# Substitutions in a minibinder against a DUF222 protein

The binder covers a mostly helical face of a DUF222 domain-containing protein from Thermomonosporaceae. Small and nonpolar side chains fill the middle of this surface, with loops and polar residues around the edges. The 74-residue binder meets it with a helix, three strands and several loops. All structures and binding outcomes here are computed, not measured.

Target sequence: MSDEEAWRAEEEAWRAQEAAWHAEADSVFAALLAKVEVERPAPGSRFVSELESEAAGWLVSLALRCDEREYVEAWCLRLGHGLPSGHPMLGLSGLCIGHLSRRFGCVSSEARALVEELAARCRRDPTDVDGNAISGLEDVESYAPRHPRIAKLARWPRRTWYRLRSKFGRS

Starting design: MKKKVKLKFLPPRLKKAVRKKLKKQLKYAPKGEPFQFYIYVPGDDDDPDYYVFVYVPGDDDEENLSVYVFPLPQ

Predicted starting complex, target first:
């Protein structure tokens, strides 16, 4: 196998791996939202289930590793709008948008609005939304300011930048 | 889910991260109210990345915390 064939095989394996991660994450997040709608947990109740721990793990992993920013933002938005008061993934959704802002140097206006709203809810009542939302807003304001500059390309994670260059040319 | 542990038994790196984040969270939490949150702890050359779920039952005694440690999915 030539070096070029080995490199293409590795890139194809990575794409297949990322596609498999999306399929699994979609299933887990949809199941979480369906479970929350049916069960309606009591305010302030402690809760850690296997499904919720899987969903939290997938959201963080996607925010740190997935190259499709808009895909991850969409799940942060659905979870941040759909989960009940007190759910620890509300703050986590805000934190993950902060991760995206650090990686990509930008976030959508909808994602920014979500983080701003979640952080405001936390300041009013931290039993509603935990302080991760404030941490997420701090990252968004630091890495994706309302008036972006060209220097944002220099802030992209090396993994994301390396992938874009591999896709369009020789590494 | 993977492991429920007391804070004092966590490896020092995770224990330090939990204590730092808890102190920040407590600035915003009303005393006497239970609350819960996740912590991301990045790994290094020898350790994987983790996320940690913390349940705080409403007092400041760290022996009453419930802590669950999960490696991130690969």
């Amino acid at each position: 196998m030539s070096d070029e064939e080995a490199w293409r095989a590795e890139e194809e394996a990575w794409r297949a791996q990322e596609a498999a991660w999306h399929a699994e994450a979609d299933s887990v997040f949809a199941a979480l939202l369906a479970k929350v709608e049916v069960e309606r947990p009591a305010p302030g109740s402690r809760f850690v289930s296997e499904l919720e721990s899987e969903a939290a793990g997938w959201l963080v992993s996607l925010a740190l590793r997935c190259d499709e920013r808009e895909y991850v933002e969409a799940w942060c938005l659905r979870l941040g709008h759909g989960l009940p008061s007190g759910h620890p993934m509300l703050g986590l959704s805000g934190l993950c948008i902060g991760h995206l802002s650090r990686r990509f140097g930008c976030v959508s206006s909808e994602a920014r609005a979500l983080v701003e709203e979640l952080a405001a809810r936390c300041r009013r009542d931290p039993t509603d939304v935990d302080g991760n939302a404030i941490s997420g807003l701090e990252d968004v304001e630091s890495y994706a300011p309302r008036h972006p500059r060209i220097a944002k390309l220099a802030r992209w994670p090396r993994r994301t930048w390396y992938r874009l260059r591999s896709k369009f040319g020789r590494s | 889910m993977k492991k429920k542990v007391k804070l004092k038994f966590l490896p020092p790196r995770l224990k330090k991260a939990v204590r730092k984040k808890l102190k920040k969270q407590l600035k915003y939490a009303p005393k006497g109210e239970p609350f819960q949150f996740y912590i991301y702890v990045p790994g290094d050359d020898d350790d994987p990345d983790y996320y940690v779920f913390v349940y705080v039952p409403g007092d400041d005694d760290e022996e009453n915390l419930s802590v669950y440690v999960f490696p991130l999915p690969q």

Each mutant carries one substitution and is compared with the template, the best design up to that point.

## 1. Q36H

Binder Q36, on the first strand, hydrogen-bonds to the backbone of target F47 and rests against P88. The predicted call on Q36H is worse. The mutant has no reliable placement on the target, so its contacts cannot be read. Histidine's rigid ring may be unable to reach the backbone as glutamine's flexible amide does.

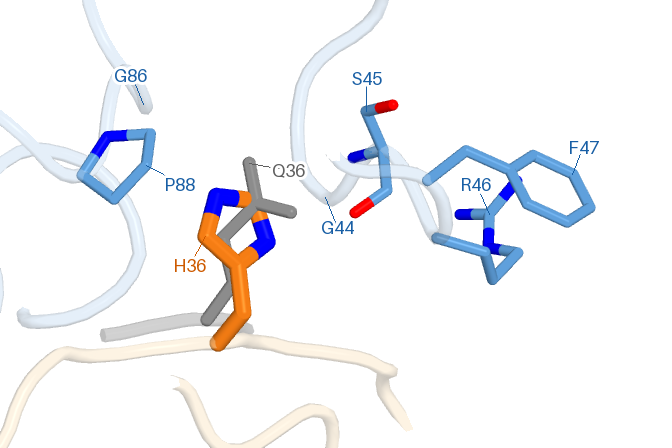
Q36H near target F47 and P88, with the old side chain gray, the new one orange and target residues blue. Throughout, dashed lines are the polar contacts of just the one model drawn; only those that persist from model to model count as bonds in the text.

## 2. P30M

Binder P30, in the loop after the helix, lies against target P126 and T127. The modelled effect of P30M on binding is neutral. Methionine makes no lasting contact, while binder Q36 picks up packing on target F47. This edge contact probably contributes little, and the template keeps proline.

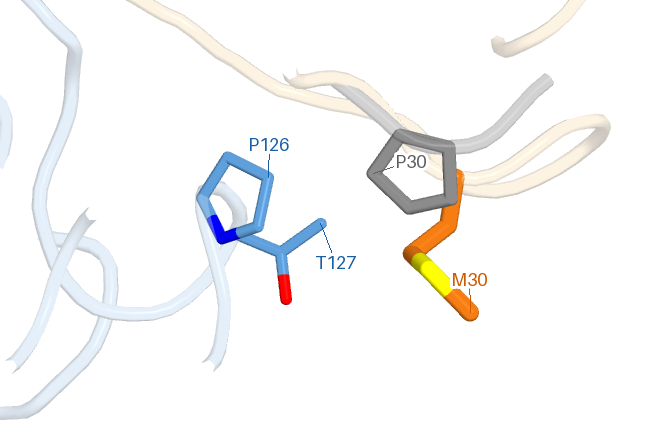
P30M beside target P126 and T127.

## 3. E63P

Binder E63 sits in a loop before the third strand and has no regular contact with the target. The predicted affinity flag for E63P is up. Proline also stays clear, although binder L72 now touches target S61. Contacts do not readily explain the gain, which might come from a stiffer loop. E63P enters the template.

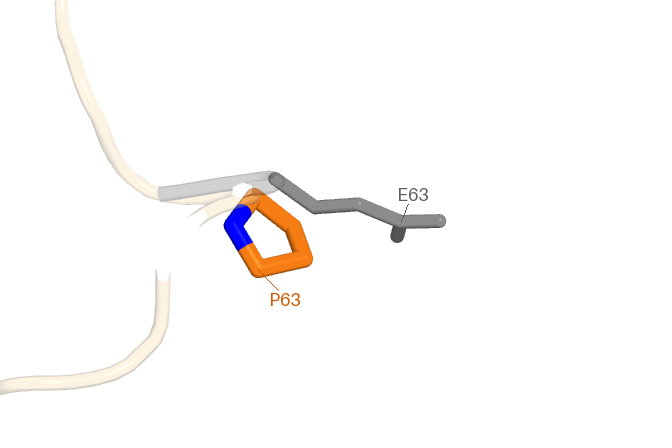
E63P, with no target residue close enough to draw.

## 4. F53Y

Binder F53, on the second strand, packs against target F47, V48 and P88. F53Y is a predicted gain for binding. Tyrosine keeps those contacts, and the backbone of binder P73 adds a hydrogen bond to target S61. The ring still covers the nonpolar patch, but the new hydroxyl has no evident partner, so its benefit is unexplained. F53Y is carried forward.

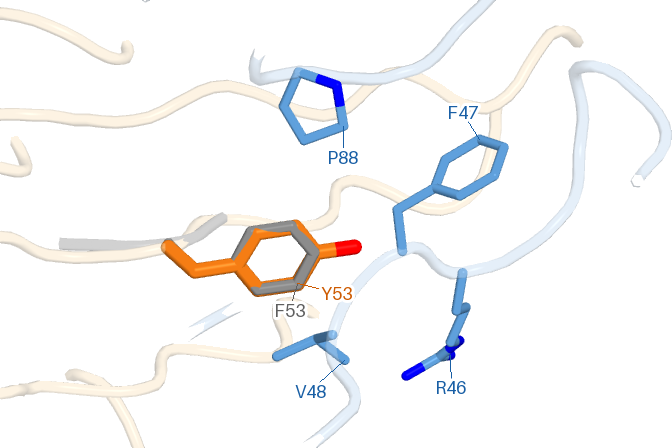
F53Y among target R46, F47, V48 and P88.

## 5. Y53R

The newly installed Y53 covers target F47, V48 and P88. The computed call on Y53R is far worse. Arginine forms a salt bridge with target E52 and hydrogen-bonds to the backbone of S45 and R46, but of the original packing only V48 remains. Binder Q36 also loses its bonds to the backbone of target S45 and F47. The new polar contacts apparently cannot repay the loss of an aromatic ring.

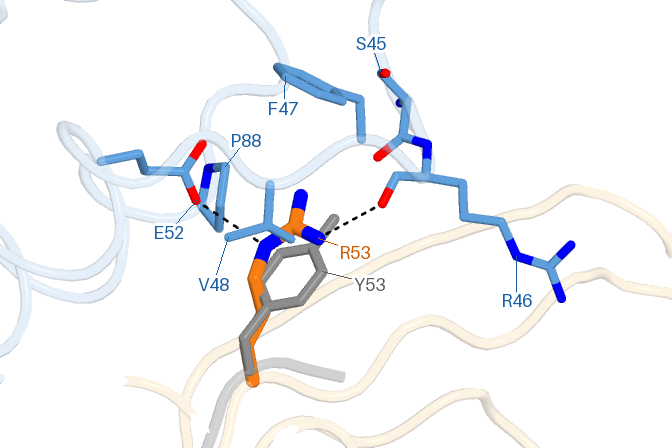
Y53R with target S45, R46, F47, V48, E52 and P88.

## 6. Y51W

Binder Y51, also on the second strand, lies across target S53, A56 and G57 and hydrogen-bonds to the S53 backbone. The effect of Y51W on predicted binding is negative. Tryptophan touches the same residues but drops the hydrogen bond, suggesting that tyrosine's hydroxyl matters here.

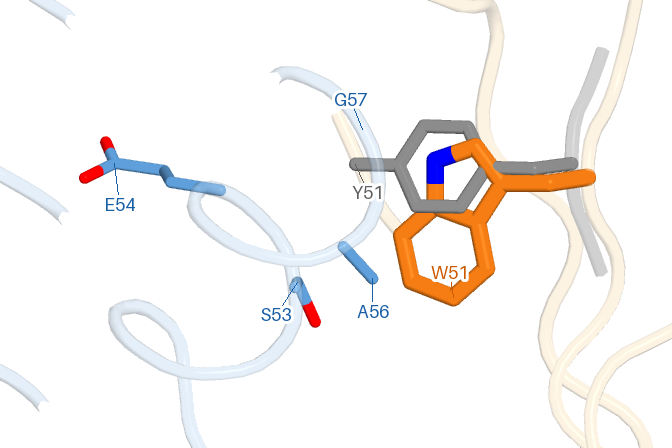
Y51W against target S53, A56 and G57.

## 7. Y51A

The template retains Y51, with its packing on target S53, A56 and G57 and its bond to the S53 backbone. The modelled affinity flag for Y51A is sharply down. Alanine falls short of the target. Elsewhere, binder D49 gains a salt bridge to target R65, and binder S66 loses its bond to target R46. The larger penalty than with tryptophan suggests that the ring counts as well as the hydroxyl: small target residues leave a flat surface that takes a large side chain to cover.

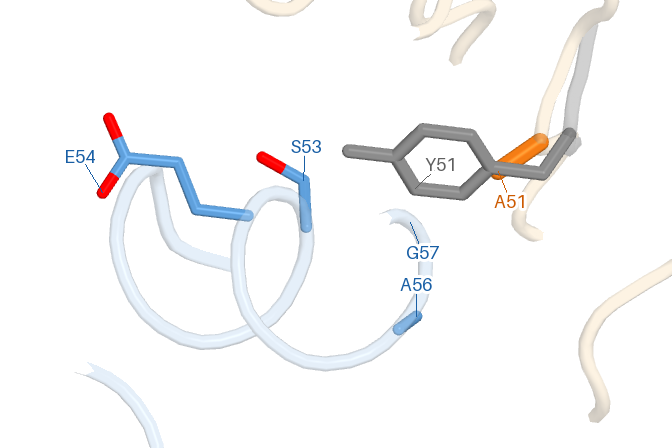
Y51A facing target S53, A56 and G57.

## 8. Y28F

Binder Y28, on the helix, only grazes target P126. Y28F is a predicted loss for binding. Phenylalanine sits more firmly on P126 and binder F35 reaches target T127, while the distant bond from binder P73 to target S61 disappears. Local contacts do not explain the loss, though a hydroxyl may suit this edge position.

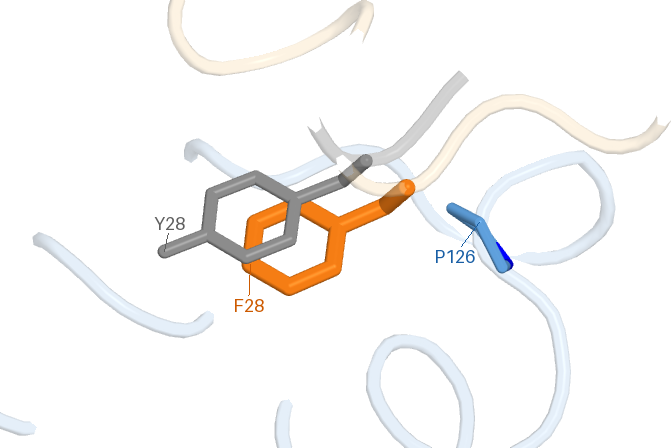
Y28F next to target P126.

## 9. Y38I

Binder Y38, on the first strand, packs against target A56, P88 and L92, and its backbone hydrogen-bonds to N132. For Y38I, the predicted call is much worse. Isoleucine keeps everything but A56, and binder P73 loses its backbone bonds to target S61 and R65. The shorter, branched side chain probably cannot span this site.

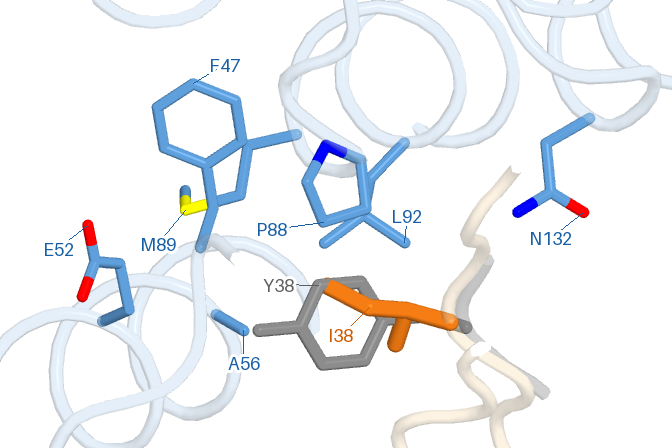
Y38I with target A56, P88, L92 and N132.

## 10. P73D

Binder P73, near the C-terminus, rests on target G57, W58 and S61, with backbone hydrogen bonds to S61 and R65. The computed effect of P73D on binding is strongly negative. Aspartate merely brushes R65, and the binder shifts. Some new contacts form, but binder Q36 loses its bonds to the backbone of target S45 and F47. Proline's compact, rigid ring likely helps seat this end of the chain.

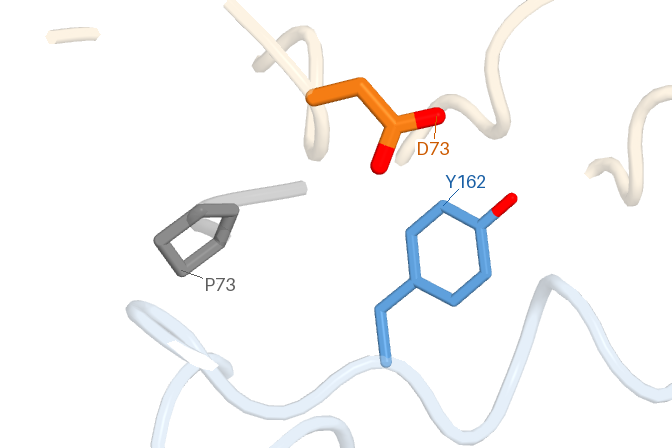
P73D near target Y162, with the old binder laid onto the new pose.

## 11. Y40W

Binder Y40, on the first strand, lies against target V60 and L64. The predicted affinity flag for Y40W is far down. No dependable pose emerges. The larger indole may not fit against this helix, but there are no trustworthy contacts to confirm that.

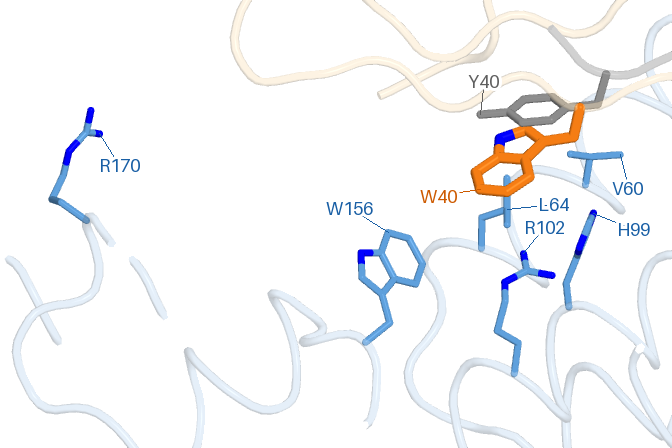
Y40W with target V60, L64, H99, R102, W156 and R170.

## 12. Y38F

Binder Y38 still spans target A56, P88 and L92 and bonds to N132 through its backbone. Y38F is a modelled loss for binding. Phenylalanine keeps all these contacts, yet the pose shifts and the binder's third strand loses contacts with target R46, V48 and S53. The penalty is smaller than with isoleucine, so the ring seems to do much of the work. The hydroxyl may help set the pose, though it has no clear bonding partner.

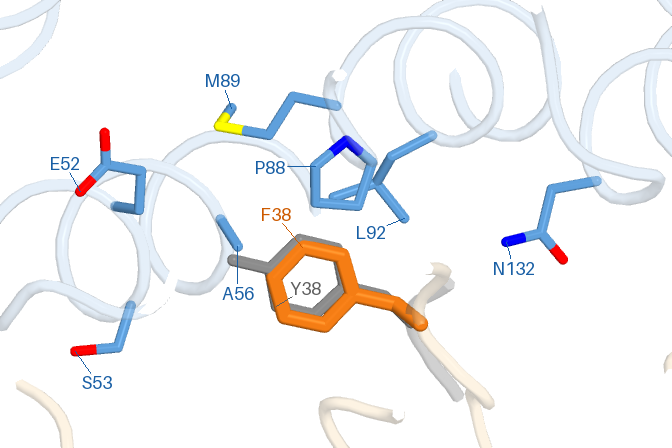
Y38F among target A56, P88, L92 and N132.

## 13. L72H

Binder L72, in the C-terminal loop, nestles against target G57, V60 and S61. The predicted call on L72H is far worse. The model finds no convincing placement for the mutant. A flat, polar imidazole is plausibly a poor replacement for leucine on this largely nonpolar patch.

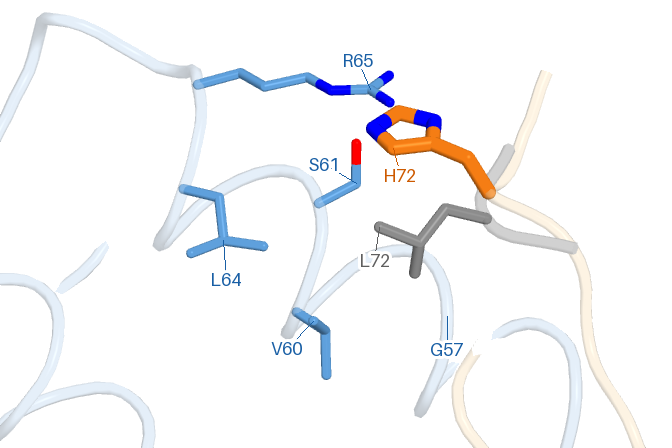
L72H laid onto the earlier design's pose, near target G57, V60 and S61.

## 14. S66E

Binder S66, on the third strand, hydrogen-bonds to target R46. The effect of S66E on binding is predicted to be positive. Glutamate forms a salt bridge with R46. Binder Y55 also gains a bond to the backbone of target G44, and binder F70 reaches target V48. Charge pairing probably secures this target loop better than serine's neutral hydrogen bond. S66E joins the template.

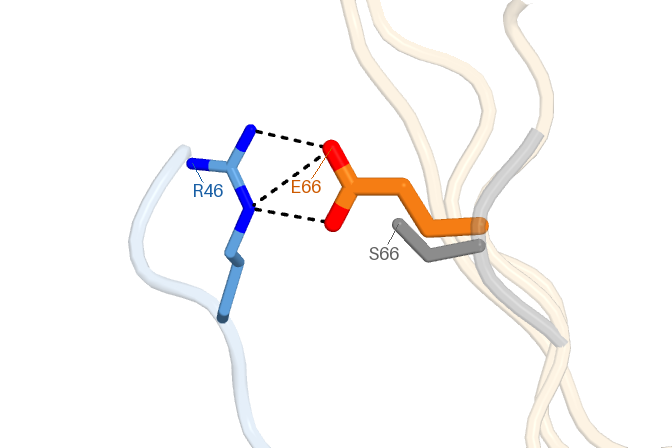
S66E beside target R46.

## 15. Y55R

Binder Y55, on the second strand, packs against target R46 and hydrogen-bonds to the G44 backbone. The computed affinity flag for Y55R is steeply down. Arginine preserves both contacts but puts a positive charge next to R46, and binder Q36 loses its bond to the backbone of target F47. Repulsion is the likely cause.

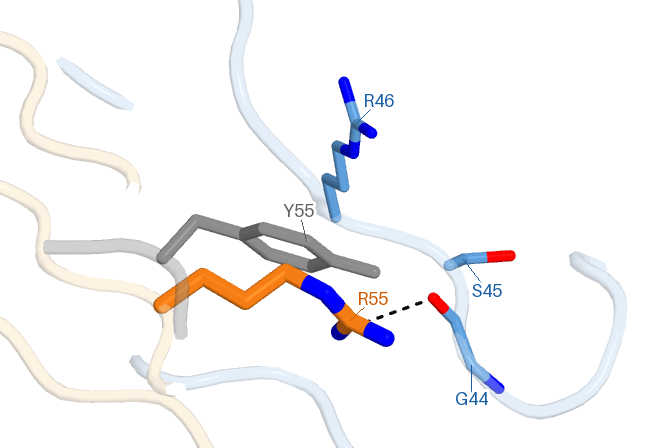
Y55R with target G44, S45 and R46.

## 16. P73L

In the current template, binder P73 sits on target G57 and W58, with a backbone bond to R65. P73L is a large predicted loss for binding. Leucine touches target W21, W58 and S61 and makes backbone bonds to S61 and R65, but leaves G57. The pose shifts, and binder K24 and Q25 lose their hydrogen bonds to target S135, G131 and N132. Since aspartate also displaces the binder, proline's shape seems to matter more than nonpolar character alone.

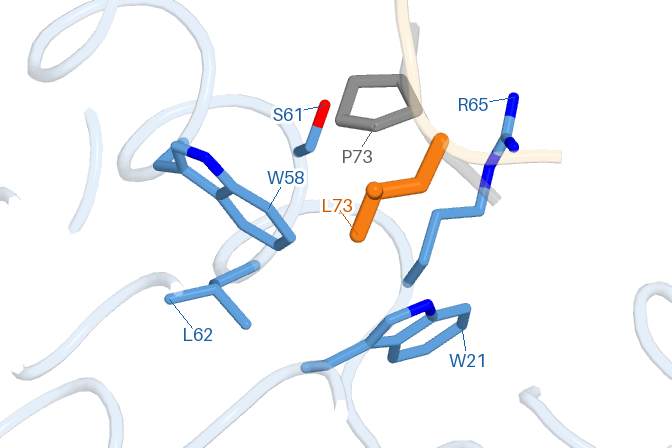
P73L near target W21, W58, S61 and R65, with the old binder laid onto the new pose.

## The final design

The best design combines E63P, F53Y and S66E. It is predicted to bind far better than the starting design, and its interface is modelled with confidence.

Final sequence: MKKKVKLKFLPPRLKKAVRKKLKKQLKYAPKGEPFQFYIYVPGDDDDPDYYVYVYVPGDDDEPNLEVYVFPLPQ

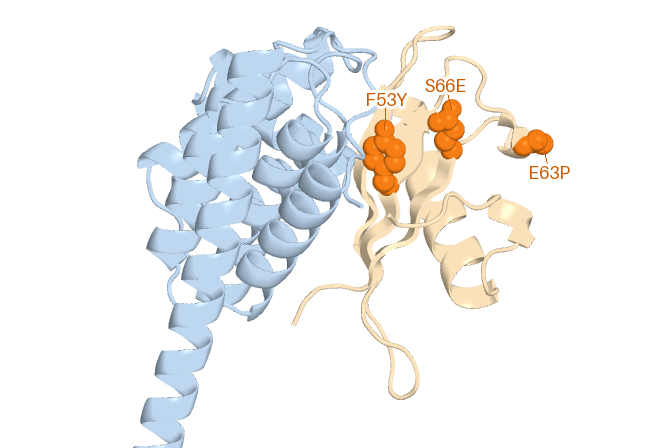
The final complex, with the target pale blue, the binder pale orange and side chains that differ from the start as orange spheres.

## What this target wants

The predictions favor a sheet of aromatic side chains, with tyrosine preferred to every alternative tried at its core. Binder Y38 spans target A56, P88 and L92, while binder Y40 covers target V60 and L64. Binder Y51 lies over target S53, A56 and G57, and binder Y53 over target F47, V48 and P88.

At the target loop around R46, the models favor glutamate at binder position 66, tyrosine at 55 and a backbone-bonding glutamine at 36. At the C-terminus, they favor binder L72 and P73 against the target helix around G57. On the binder helix, Y28 is preferred to phenylalanine, and K24 and Q25 supply hydrogen bonds, though neither was varied. Proline at binder position 63 helps without touching the target, and position 30 tolerates methionine.

The predictions argue against arginine at binder positions 53 and 55, tryptophan at 40 and 51, histidine at 36 and 72, smaller side chains at 38 and 51, and aspartate or leucine at 73.